Interviewer: The target is a CheW-like domain-containing protein from Methylococcales.

Target sequence: MHANPVDNMELPDSFAVLIFAGLQLLIPQNDIFSLEPTIDMTPAALSIGGVGQLQQSNQAYALYALSAELTLLNSCPESYRIAVLMKNVNPVYGVLCEQIDTIKRDQLSIHPVPAAMRRENSPLLALALVGEEVRYISSANALSRLLSH

Starting antibody Fv: VH: EVQLQESGPSLVKPSQTLSLTCSVTGDSITSNRWSWIRKFPGNKLEYMGYIYPNGRTYYHPSLKSRISITRDTSKNQHYLQLSSVTTEDTATYYCANFQLDYWGEGTLVTVSA VL: DIVLTQSPATLSVTPGDSVSLSCRASQSVLSLLHWYQQKSHESPRLLIKYASELASGIPSRFSGSGSGTDFTLSINSVETEDFGMYFCQQRAFRPYTFGGGTKLEIK

The two are predicted to dock like this:
Amino acid sequence: MHANPVDNMELPDSFAVLIFAGLQLLIPQNDIFSLEPTIDMTPAALSIGGVGQLQQSNQAYALYALSAELTLLNSCPESYRIAVLMKNVNPVYGVLCEQIDTIKRDQLSIHPVPAAMRRENSPLLALALVGEEVRYISSANALSRLLSH
Amino acid sequence: EVQLQESGPSLVKPSQTLSLTCSVTGDSITSNRWSWIRKFPGNKLEYMGYIYPNGRTYYHPSLKSRISITRDTSKNQHYLQLSSVTTEDTATYYCANFQLDYWGEGTLVTVSA
Amino acid sequence: DIVLTQSPATLSVTPGDSVSLSCRASQSVLSLLHWYQQKSHESPRLLIKYASELASGIPSRFSGSGSGTDFTLSINSVETEDFGMYFCQQRAFRPYTFGGGTKLEIK
Repeated sequence: MHANPVDNMELPDSFAVLIFAGLQLLIPQNDIFSLEPTIDMTPAALSIGGVGQLQQSNQAYALYALSAELTLLNSCPESYRIAVLMKNVNPVYGVLCEQIDTIKRDQLSIHPVPAAMRRENSPLLALALVGEEVRYISSANALSRLLSH
Repeated sequence: EVQLQESGPSLVKPSQTLSLTCSVTGDSITSNRWSWIRKFPGNKLEYMGYIYPNGRTYYHPSLKSRISITRDTSKNQHYLQLSSVTTEDTATYYCANFQLDYWGEGTLVTVSA
Repeated sequence: DIVLTQSPATLSVTPGDSVSLSCRASQSVLSLLHWYQQKSHESPRLLIKYASELASGIPSRFSGSGSGTDFTLSINSVETEDFGMYFCQQRAFRPYTFGGGTKLEIK
């Protein structure tokens, strides 16, 4: 019998839904350190990546904006009004988004990432279906793969 | 260990400005955001605002016209000013770090004629 | 503003009892909900951060659960030092708000 990798995955009971560029990206709520308004962002130091930074708890959180294709943008879109700062990752970082919401796991039909979509350093852990809509499941650790220098 | 201590007058007359100092030891105030919180009679807590190391502030919208939070990094202190006070501003005032895991002892300020 | 409604307002118990305190948010605060204890003439003390993480130095008889809008603080086998006020606080969205509190008192 072939085990479905998603059936063996430790998934939380609920997710934060990061909304940007028509994408819905689900991450565990416990991966979030804080939500900050993007207007508080300052320019990133040369040693810090991202499109800006936020200082918090003696640490500079590099802030990253992602496209609908989950690629790094060179600047923060005006509609990305929320900075989501991640915890339990090293180095620390945040992701900018337009809106944030929540969804419970029992509202989702969770599926493994198709083989054709699997790529080295992909942040995707699974796909979720809500009706006809596809949503992406990731985590703070998985997203950090996009941010390697 | 981080320690915070509020100081200032315990009695303020209506229409005056309430002014408090928070002295921080065991950490630099440039390391974090710093908060003011007050507790009214009847156990109602209100988050008043915070200040960043660079001086940028956030204020509760209901207080925005009357509140000022400032700091002096050389003294490792931050300050609360609340203008045009009324008896409804009578409360215990606390300073704390942004995460609210370190709190001052609190100081009761009574607004009375 | 996000309103946090705590229930019950007062909970009278005997030491050794296990209890649960409720905090309900008027809209989702994710897991950015924290619990504080305040005894008479003391400053608030952080018990639980991020809905379920035990703060440093807090006994394991305290635990927290929930996400989104419904949160619970549980005390397994209440001890005499646990009597006092308990507040929930959200820091998901400004203005940050506190619940009205639950008083835990000896029966």

Designer: All structures and binding outcomes here are computational predictions, and none has been measured.

Interviewer: Numbering each chain sequentially, with H: and L: for the heavy and light chains and no prefix for the target, what does L:Y50L do?

Designer: It is predicted to bind better and becomes the running best. In CDR-L2, tyrosine packs against Phe33 and Lys87 and hydrogen-bonds to the Phe33 backbone. Leucine keeps only the packing, so a nonpolar contact seems sufficient. Hydrogen bonds from H:Ser31 and L:Ser31 also disappear, leaving the gain unexplained by the contacts.

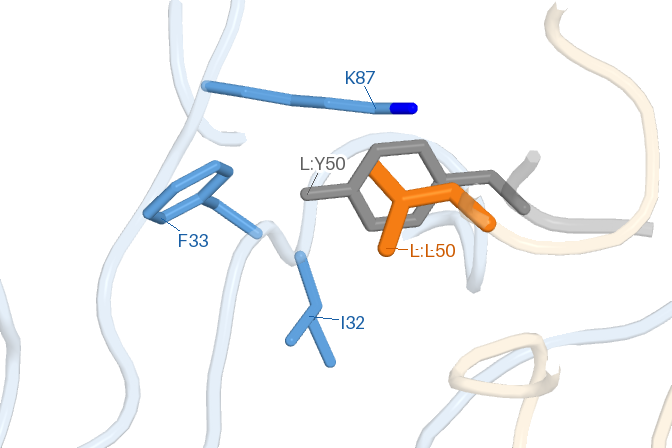
L:Y50L beside Ile32, Phe33 and Lys87, with the old side chain gray, the new one orange and target residues blue. Dashes in these pictures mark polar contacts in a single prediction; the discussion ignores those that don't recur across predictions.

Interviewer: What about L:L30W with L:E53R?

Designer: Predicted binding is far weaker, and no reliable pose emerges. L:Leu30 rests against Leu35, Ile100 and Thr102, where tryptophan may be too bulky. L:Glu53 forms a salt bridge with Lys87, which arginine would be expected to repel. Either edit could be responsible.

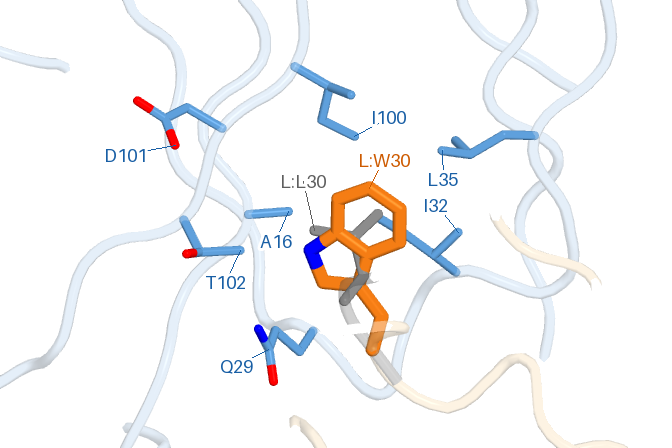
L:L30W with Leu35, Ile100, Thr102 and nearby target residues.

Interviewer: How does L:L32I fare alongside L:F93L?

Designer: The pair is predicted to bind worse. Isoleucine in CDR-L1 keeps leucine's contacts with Ser34 and Leu35 but loses Ile32. In CDR-L3, L:Phe93 covers Leu35 and Ile100, while leucine finds no lasting contact. Both edits preserve hydrophobicity, so shape and reach probably matter on this patch.

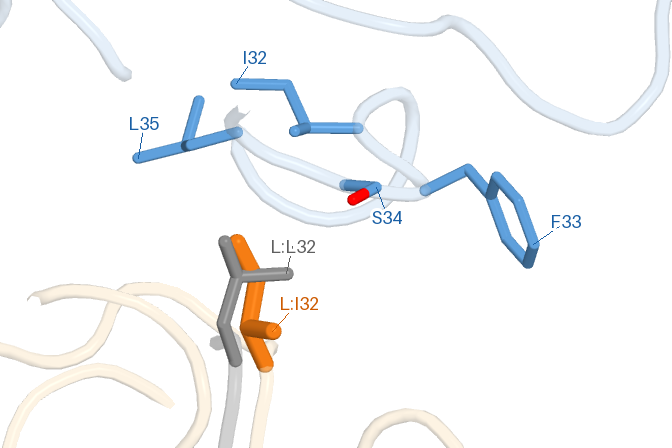
L:L32I beside Ile32, Phe33, Ser34 and Leu35.

Interviewer: And H:F98H with L:F93D?

Designer: They are predicted to destabilize the complex. H:Phe98 in CDR-H3 lies against Gln56, whereas histidine only grazes it and Glu36. Aspartate, short and charged, is a poor match for Leu35 and Ile100 and makes no consistent contact. H:Arg56 also stops packing against Asp40.

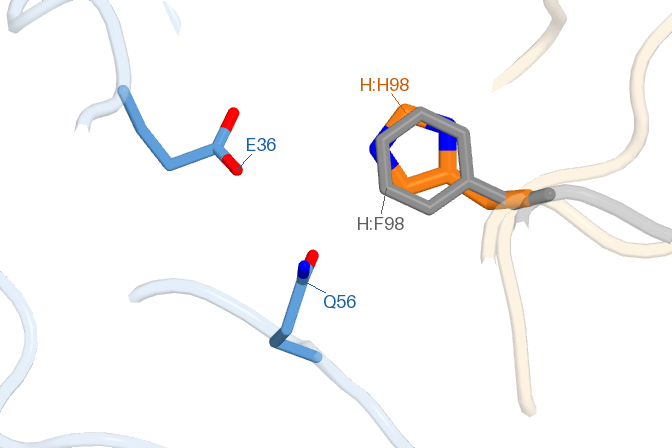
H:F98H near Glu36 and Gln56.

Interviewer: Suppose the edits are H:S31L and H:Y50R?

Designer: That variant is predicted to bind far worse. Leucine in CDR-H1 merely brushes Asn58, as serine does. In CDR-H2, arginine trades tyrosine's light touch on Asp40 for a salt bridge with Glu36. That looks favorable, so the contacts don't account for the drop.

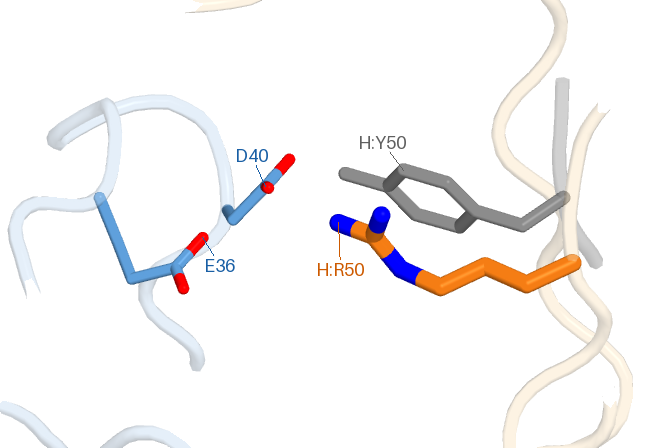
H:Y50R near Glu36 and Asp40.

Interviewer: What happens with L:L50M and L:F93M?

Designer: Predicted binding is much weaker. Methionine only skims Phe33 and Lys87, where L:Leu50 packs, and it fails to take over L:Phe93's hold on Leu35 and Ile100. L:Leu32 also loses Ile32 and Ser34. Flexible side chains may settle less well here than branched or aromatic ones.

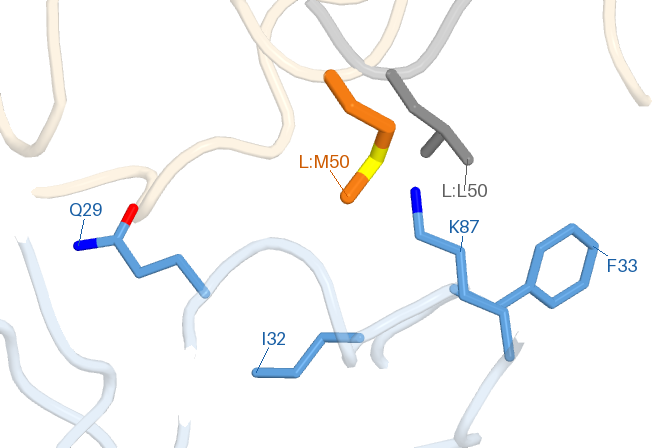
L:L50M with Gln29, Ile32, Phe33 and Lys87.

Interviewer: How about L:S28N plus L:R94K?

Designer: Together they are predicted to bind worse. Serine hardly reaches Thr102, while asparagine packs on it and hydrogen-bonds to Gln29, and other CDR-L1 residues gain packing. However, L:Arg94 lies against Pro37 and forms a salt bridge with Asp40, whereas lysine only grazes Pro37. Losing that bridge plausibly outweighs the gains, even though the charge is kept.

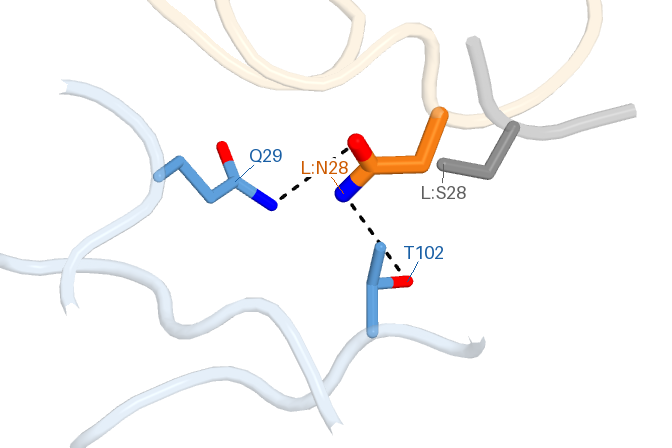
L:S28N beside Gln29 and Thr102.

Interviewer: What comes of H:F98S with L:L30I?

Designer: They are predicted to stabilize the complex, and both enter the running best. Serine keeps phenylalanine's packing on Gln56 and adds hydrogen bonds to Gln56 and Ser57, which suits this polar stretch. Isoleucine keeps Thr102 but exchanges Leu35 and Ile100 for Gln29. H:Asp27 and H:Ser31 gain hydrogen bonds to Asn58, while H:Tyr52 loses its bond to Asp40 and H:Gln99 its bond to Ser57. The credit can't be divided between the edits.

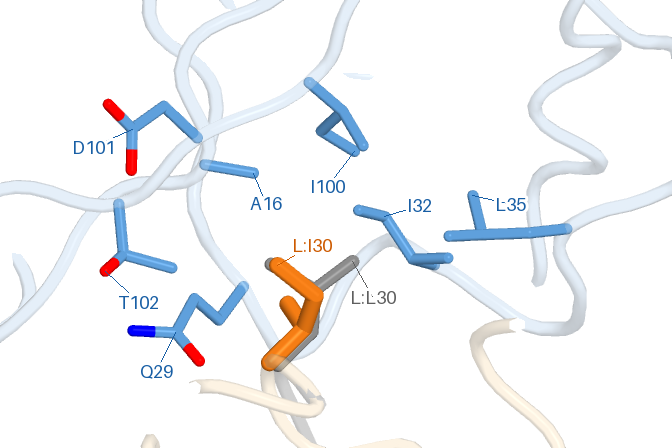
L:L30I with Gln29, Leu35, Ile100, Thr102 and their neighbors.

Interviewer: Where do H:N32K and L:S28D lead?

Designer: To far weaker predicted binding. H:Asn32 hydrogen-bonds to the Ser57 backbone, and the longer lysine bonds to Asn58 instead. Aspartate turns serine's faint contact with Thr102 into packing and a hydrogen bond. H:Tyr52 and H:Gln99 regain their bonds, but H:Asp27 loses Asn58, and H:Tyr50 and H:Asn54 lose contacts with Asp40. The lysine may be unsettling the heavy-chain loops.

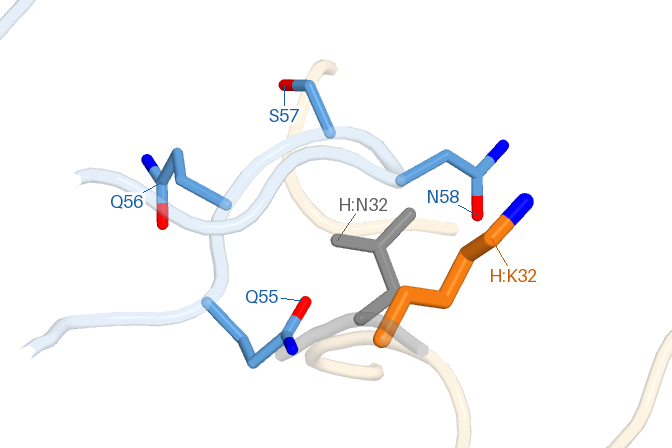
H:N32K beside Gln55, Gln56, Ser57 and Asn58.

Interviewer: What about H:N54G and H:R56Q, both in CDR-H2?

Designer: The variant is predicted to bind much worse. H:Asn54 hydrogen-bonds to Thr42 and the Asp40 backbone, and glycine has no side chain to do so. H:Arg56 packs against Ile39 and Asp40 and bonds to the Ile39 backbone, while the shorter, neutral glutamine just brushes Thr42. CDR-H1 contacts with Ser57 and Asn58 go too, suggesting that these loops support each other.

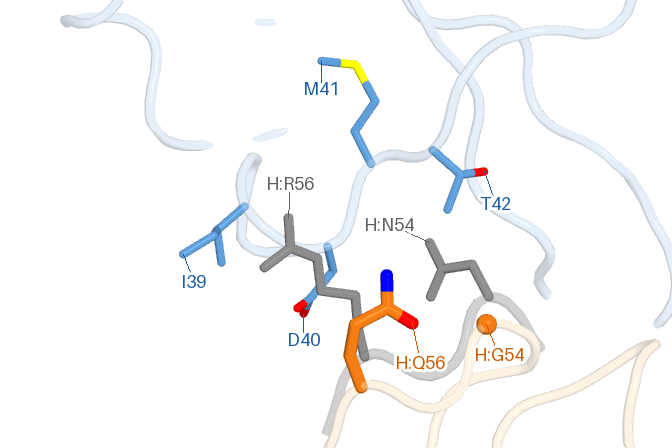
H:R56Q and H:N54G with Ile39, Asp40, Met41 and Thr42.

Interviewer: And H:Y50R on its own?

Designer: It is predicted to destabilize the complex severely. In the running best, H:Tyr50 packs against Asp40 and hydrogen-bonds to it, whereas arginine scarcely reaches Glu36. New hydrogen bonds appear elsewhere, but CDR-H1 again loses contacts with Ser57 and Asn58. This edit alone could therefore explain the earlier result with H:S31L. Nearby acidic residues don't guarantee that arginine fits, perhaps because H:Arg33 and H:Arg56 already supply positive charge.

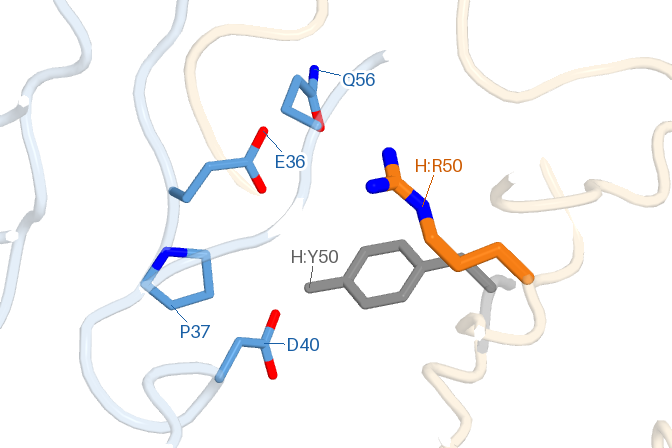
H:Y50R with Glu36, Pro37, Asp40 and Gln56.

Interviewer: What does H:S31H do?

Designer: Predicted binding is about the same, and the running best stands. Histidine loses serine's side-chain hydrogen bond to Asn58 but keeps the packing there, along with the backbone hydrogen bonds to Gln55 and Asn58. This position seems to work mainly through its backbone.

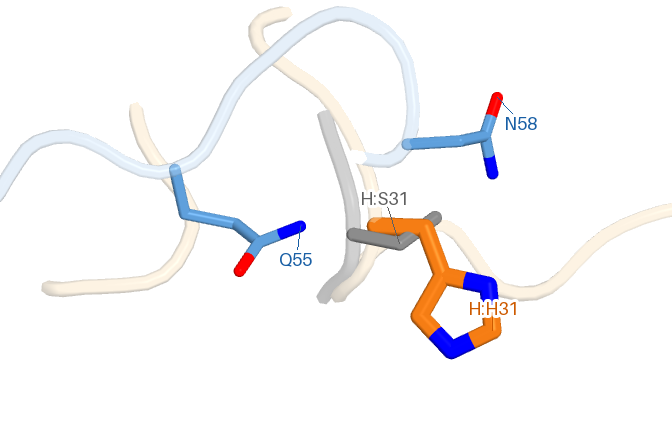
H:S31H beside Gln55 and Asn58.

Interviewer: How do H:R33F and L:L32N fare?

Designer: They are predicted to bind far worse, in a different pose. H:Arg33's salt bridge with Glu36 gives way to phenylalanine packing on Leu35, Glu36, Pro37 and Ile82. L:Leu32 sits against Ser34 and Leu35, while asparagine bonds to the backbone of Ile39 and Asp40. Removing a charge pair and a nonpolar contact together probably frees the antibody to shift.

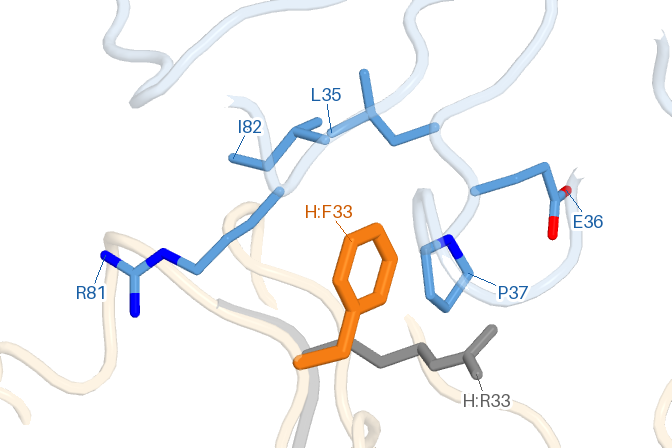
H:R33F near Leu35, Glu36, Pro37 and Ile82, with the old binder laid onto the new pose.

Interviewer: And H:S31A with H:S98N?

Designer: Predicted binding is essentially unchanged, so neither is carried forward. Alanine gives up serine's side-chain bond and packing with Asn58 but keeps the backbone bonds, again pointing to a tolerant position. Asparagine reproduces H:Ser98's contacts with Gln56 and Ser57. Gains and losses elsewhere appear to balance.

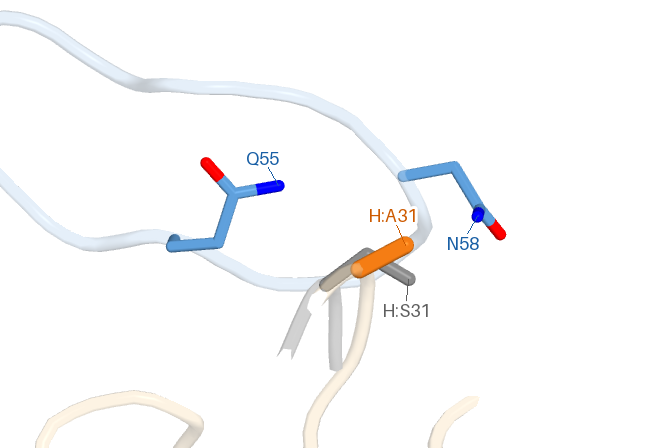
H:S31A beside Gln55 and Asn58.

Interviewer: What happens with H:Q99S and L:I30G?

Designer: The pair is predicted to bind far worse, with no trustworthy pose. H:Gln99 packs against Phe33 and hydrogen-bonds to Gln56, a span serine is probably too short for. Glycine removes the side chain that L:Ile30 sets against Gln29 and Thr102, and may loosen CDR-L1. Their separate effects are unknown.

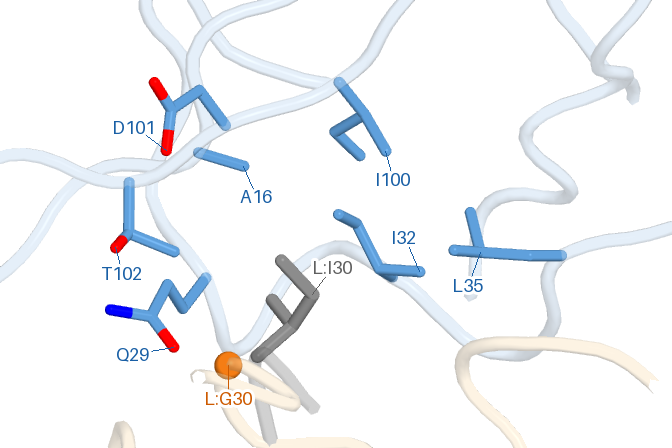
L:I30G near Gln29, Ile100 and Thr102, with the variant laid onto the earlier design's pose.

Interviewer: What about H:N32D with L:S31N?

Designer: Predicted binding is stronger, and this becomes the running best. Aspartate, much the same shape as asparagine, preserves the hydrogen bond to the Ser57 backbone. L:Asn31 keeps serine's bond to the Gln29 backbone and adds packing against that residue, while H:Ser98 loses its bond to Gln56. The extra packing or the new charge may help, but neither is isolated.

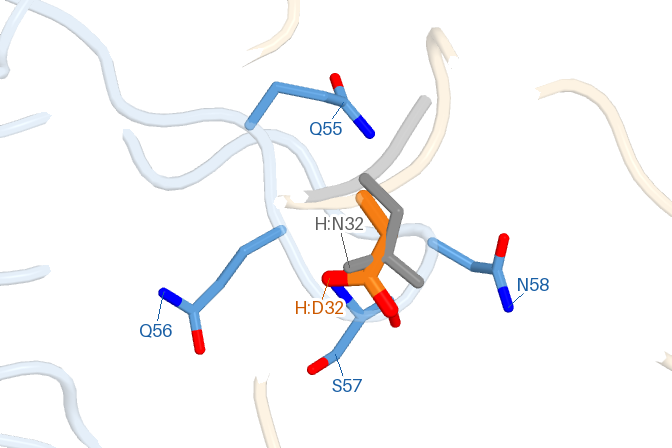
H:N32D beside Gln55, Gln56, Ser57 and Asn58.

Interviewer: And H:D32W with L:Y96S?

Designer: They are predicted to destabilize the complex greatly, and the pose changes. Tryptophan loses aspartate's bond to Ser57 and finds no stable partner. L:Tyr96 in CDR-L3 only skims Leu35, Glu36 and Pro37, and serine just grazes Ile39. Tryptophan may crowd its loop, or tyrosine may have a supporting role that its contacts don't reveal.

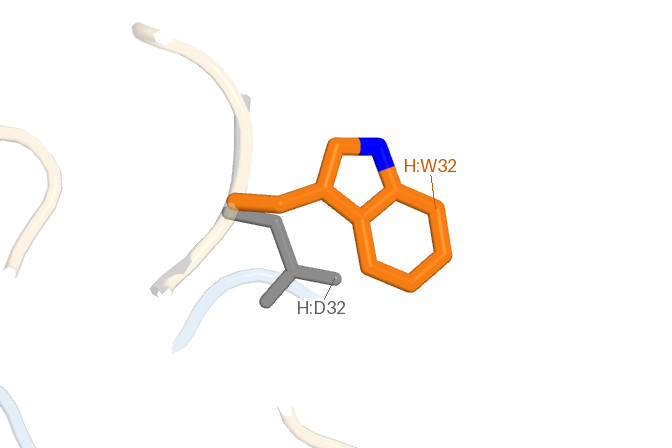
H:D32W with the old binder laid onto the new pose and no target residue close enough to be drawn.

Interviewer: Which design is best overall?

Designer: The one carrying H:N32D, H:F98S, L:L30I, L:S31N and L:Y50L. It is predicted to bind far better than the start, with a confidently modelled interface.

Final sequence: VH: EVQLQESGPSLVKPSQTLSLTCSVTGDSITSDRWSWIRKFPGNKLEYMGYIYPNGRTYYHPSLKSRISITRDTSKNQHYLQLSSVTTEDTATYYCANSQLDYWGEGTLVTVSA VL: DIVLTQSPATLSVTPGDSVSLSCRASQSVINLLHWYQQKSHESPRLLIKLASELASGIPSRFSGSGSGTDFTLSINSVETEDFGMYFCQQRAFRPYTFGGGTKLEIK

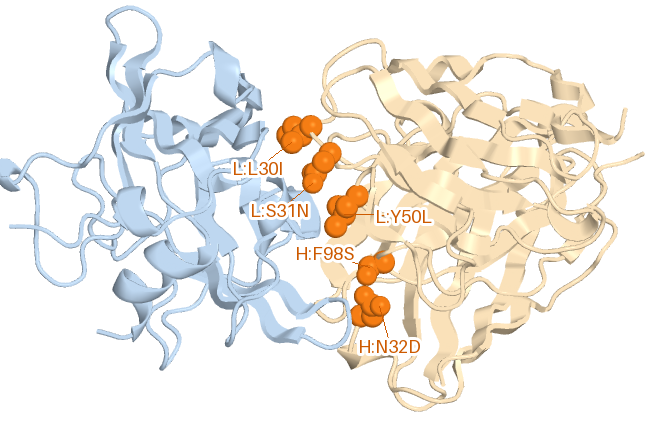
The whole final complex, with the target pale blue, the binder pale orange and side chains that differ from the start as orange spheres.

Interviewer: What does this target want from a binder?

Designer: The predictions favor nonpolar packing from the light chain: L:Leu50 on Phe33 and Lys87, L:Leu32 on Leu35, L:Phe93 on Leu35 and Ile100, and L:Ile30 on Ile100 and Thr102, with L:Asn31 bonding to Gln29. They also favor keeping H:Arg33 paired with Glu36, H:Arg56 and L:Arg94 with Asp40, and L:Glu53 with Lys87. H:Tyr50 and H:Asn54 add hydrogen bonds around Asp40.

Along Gln55 to Asn58, they favor small polar side chains, such as H:Asp32 and either H:Ser98 or H:Asn98, with H:Gln99 reaching from Gln56 to Phe33. H:Ser31 can vary while its backbone bonds remain.

The clearest edit to avoid is H:Y50R. Evidence from paired edits is less certain, but it argues against replacing L:Phe93, breaking the salt bridges, putting large residues in place of H:Asp32 or L:Ile30, and trimming contact residues to glycine.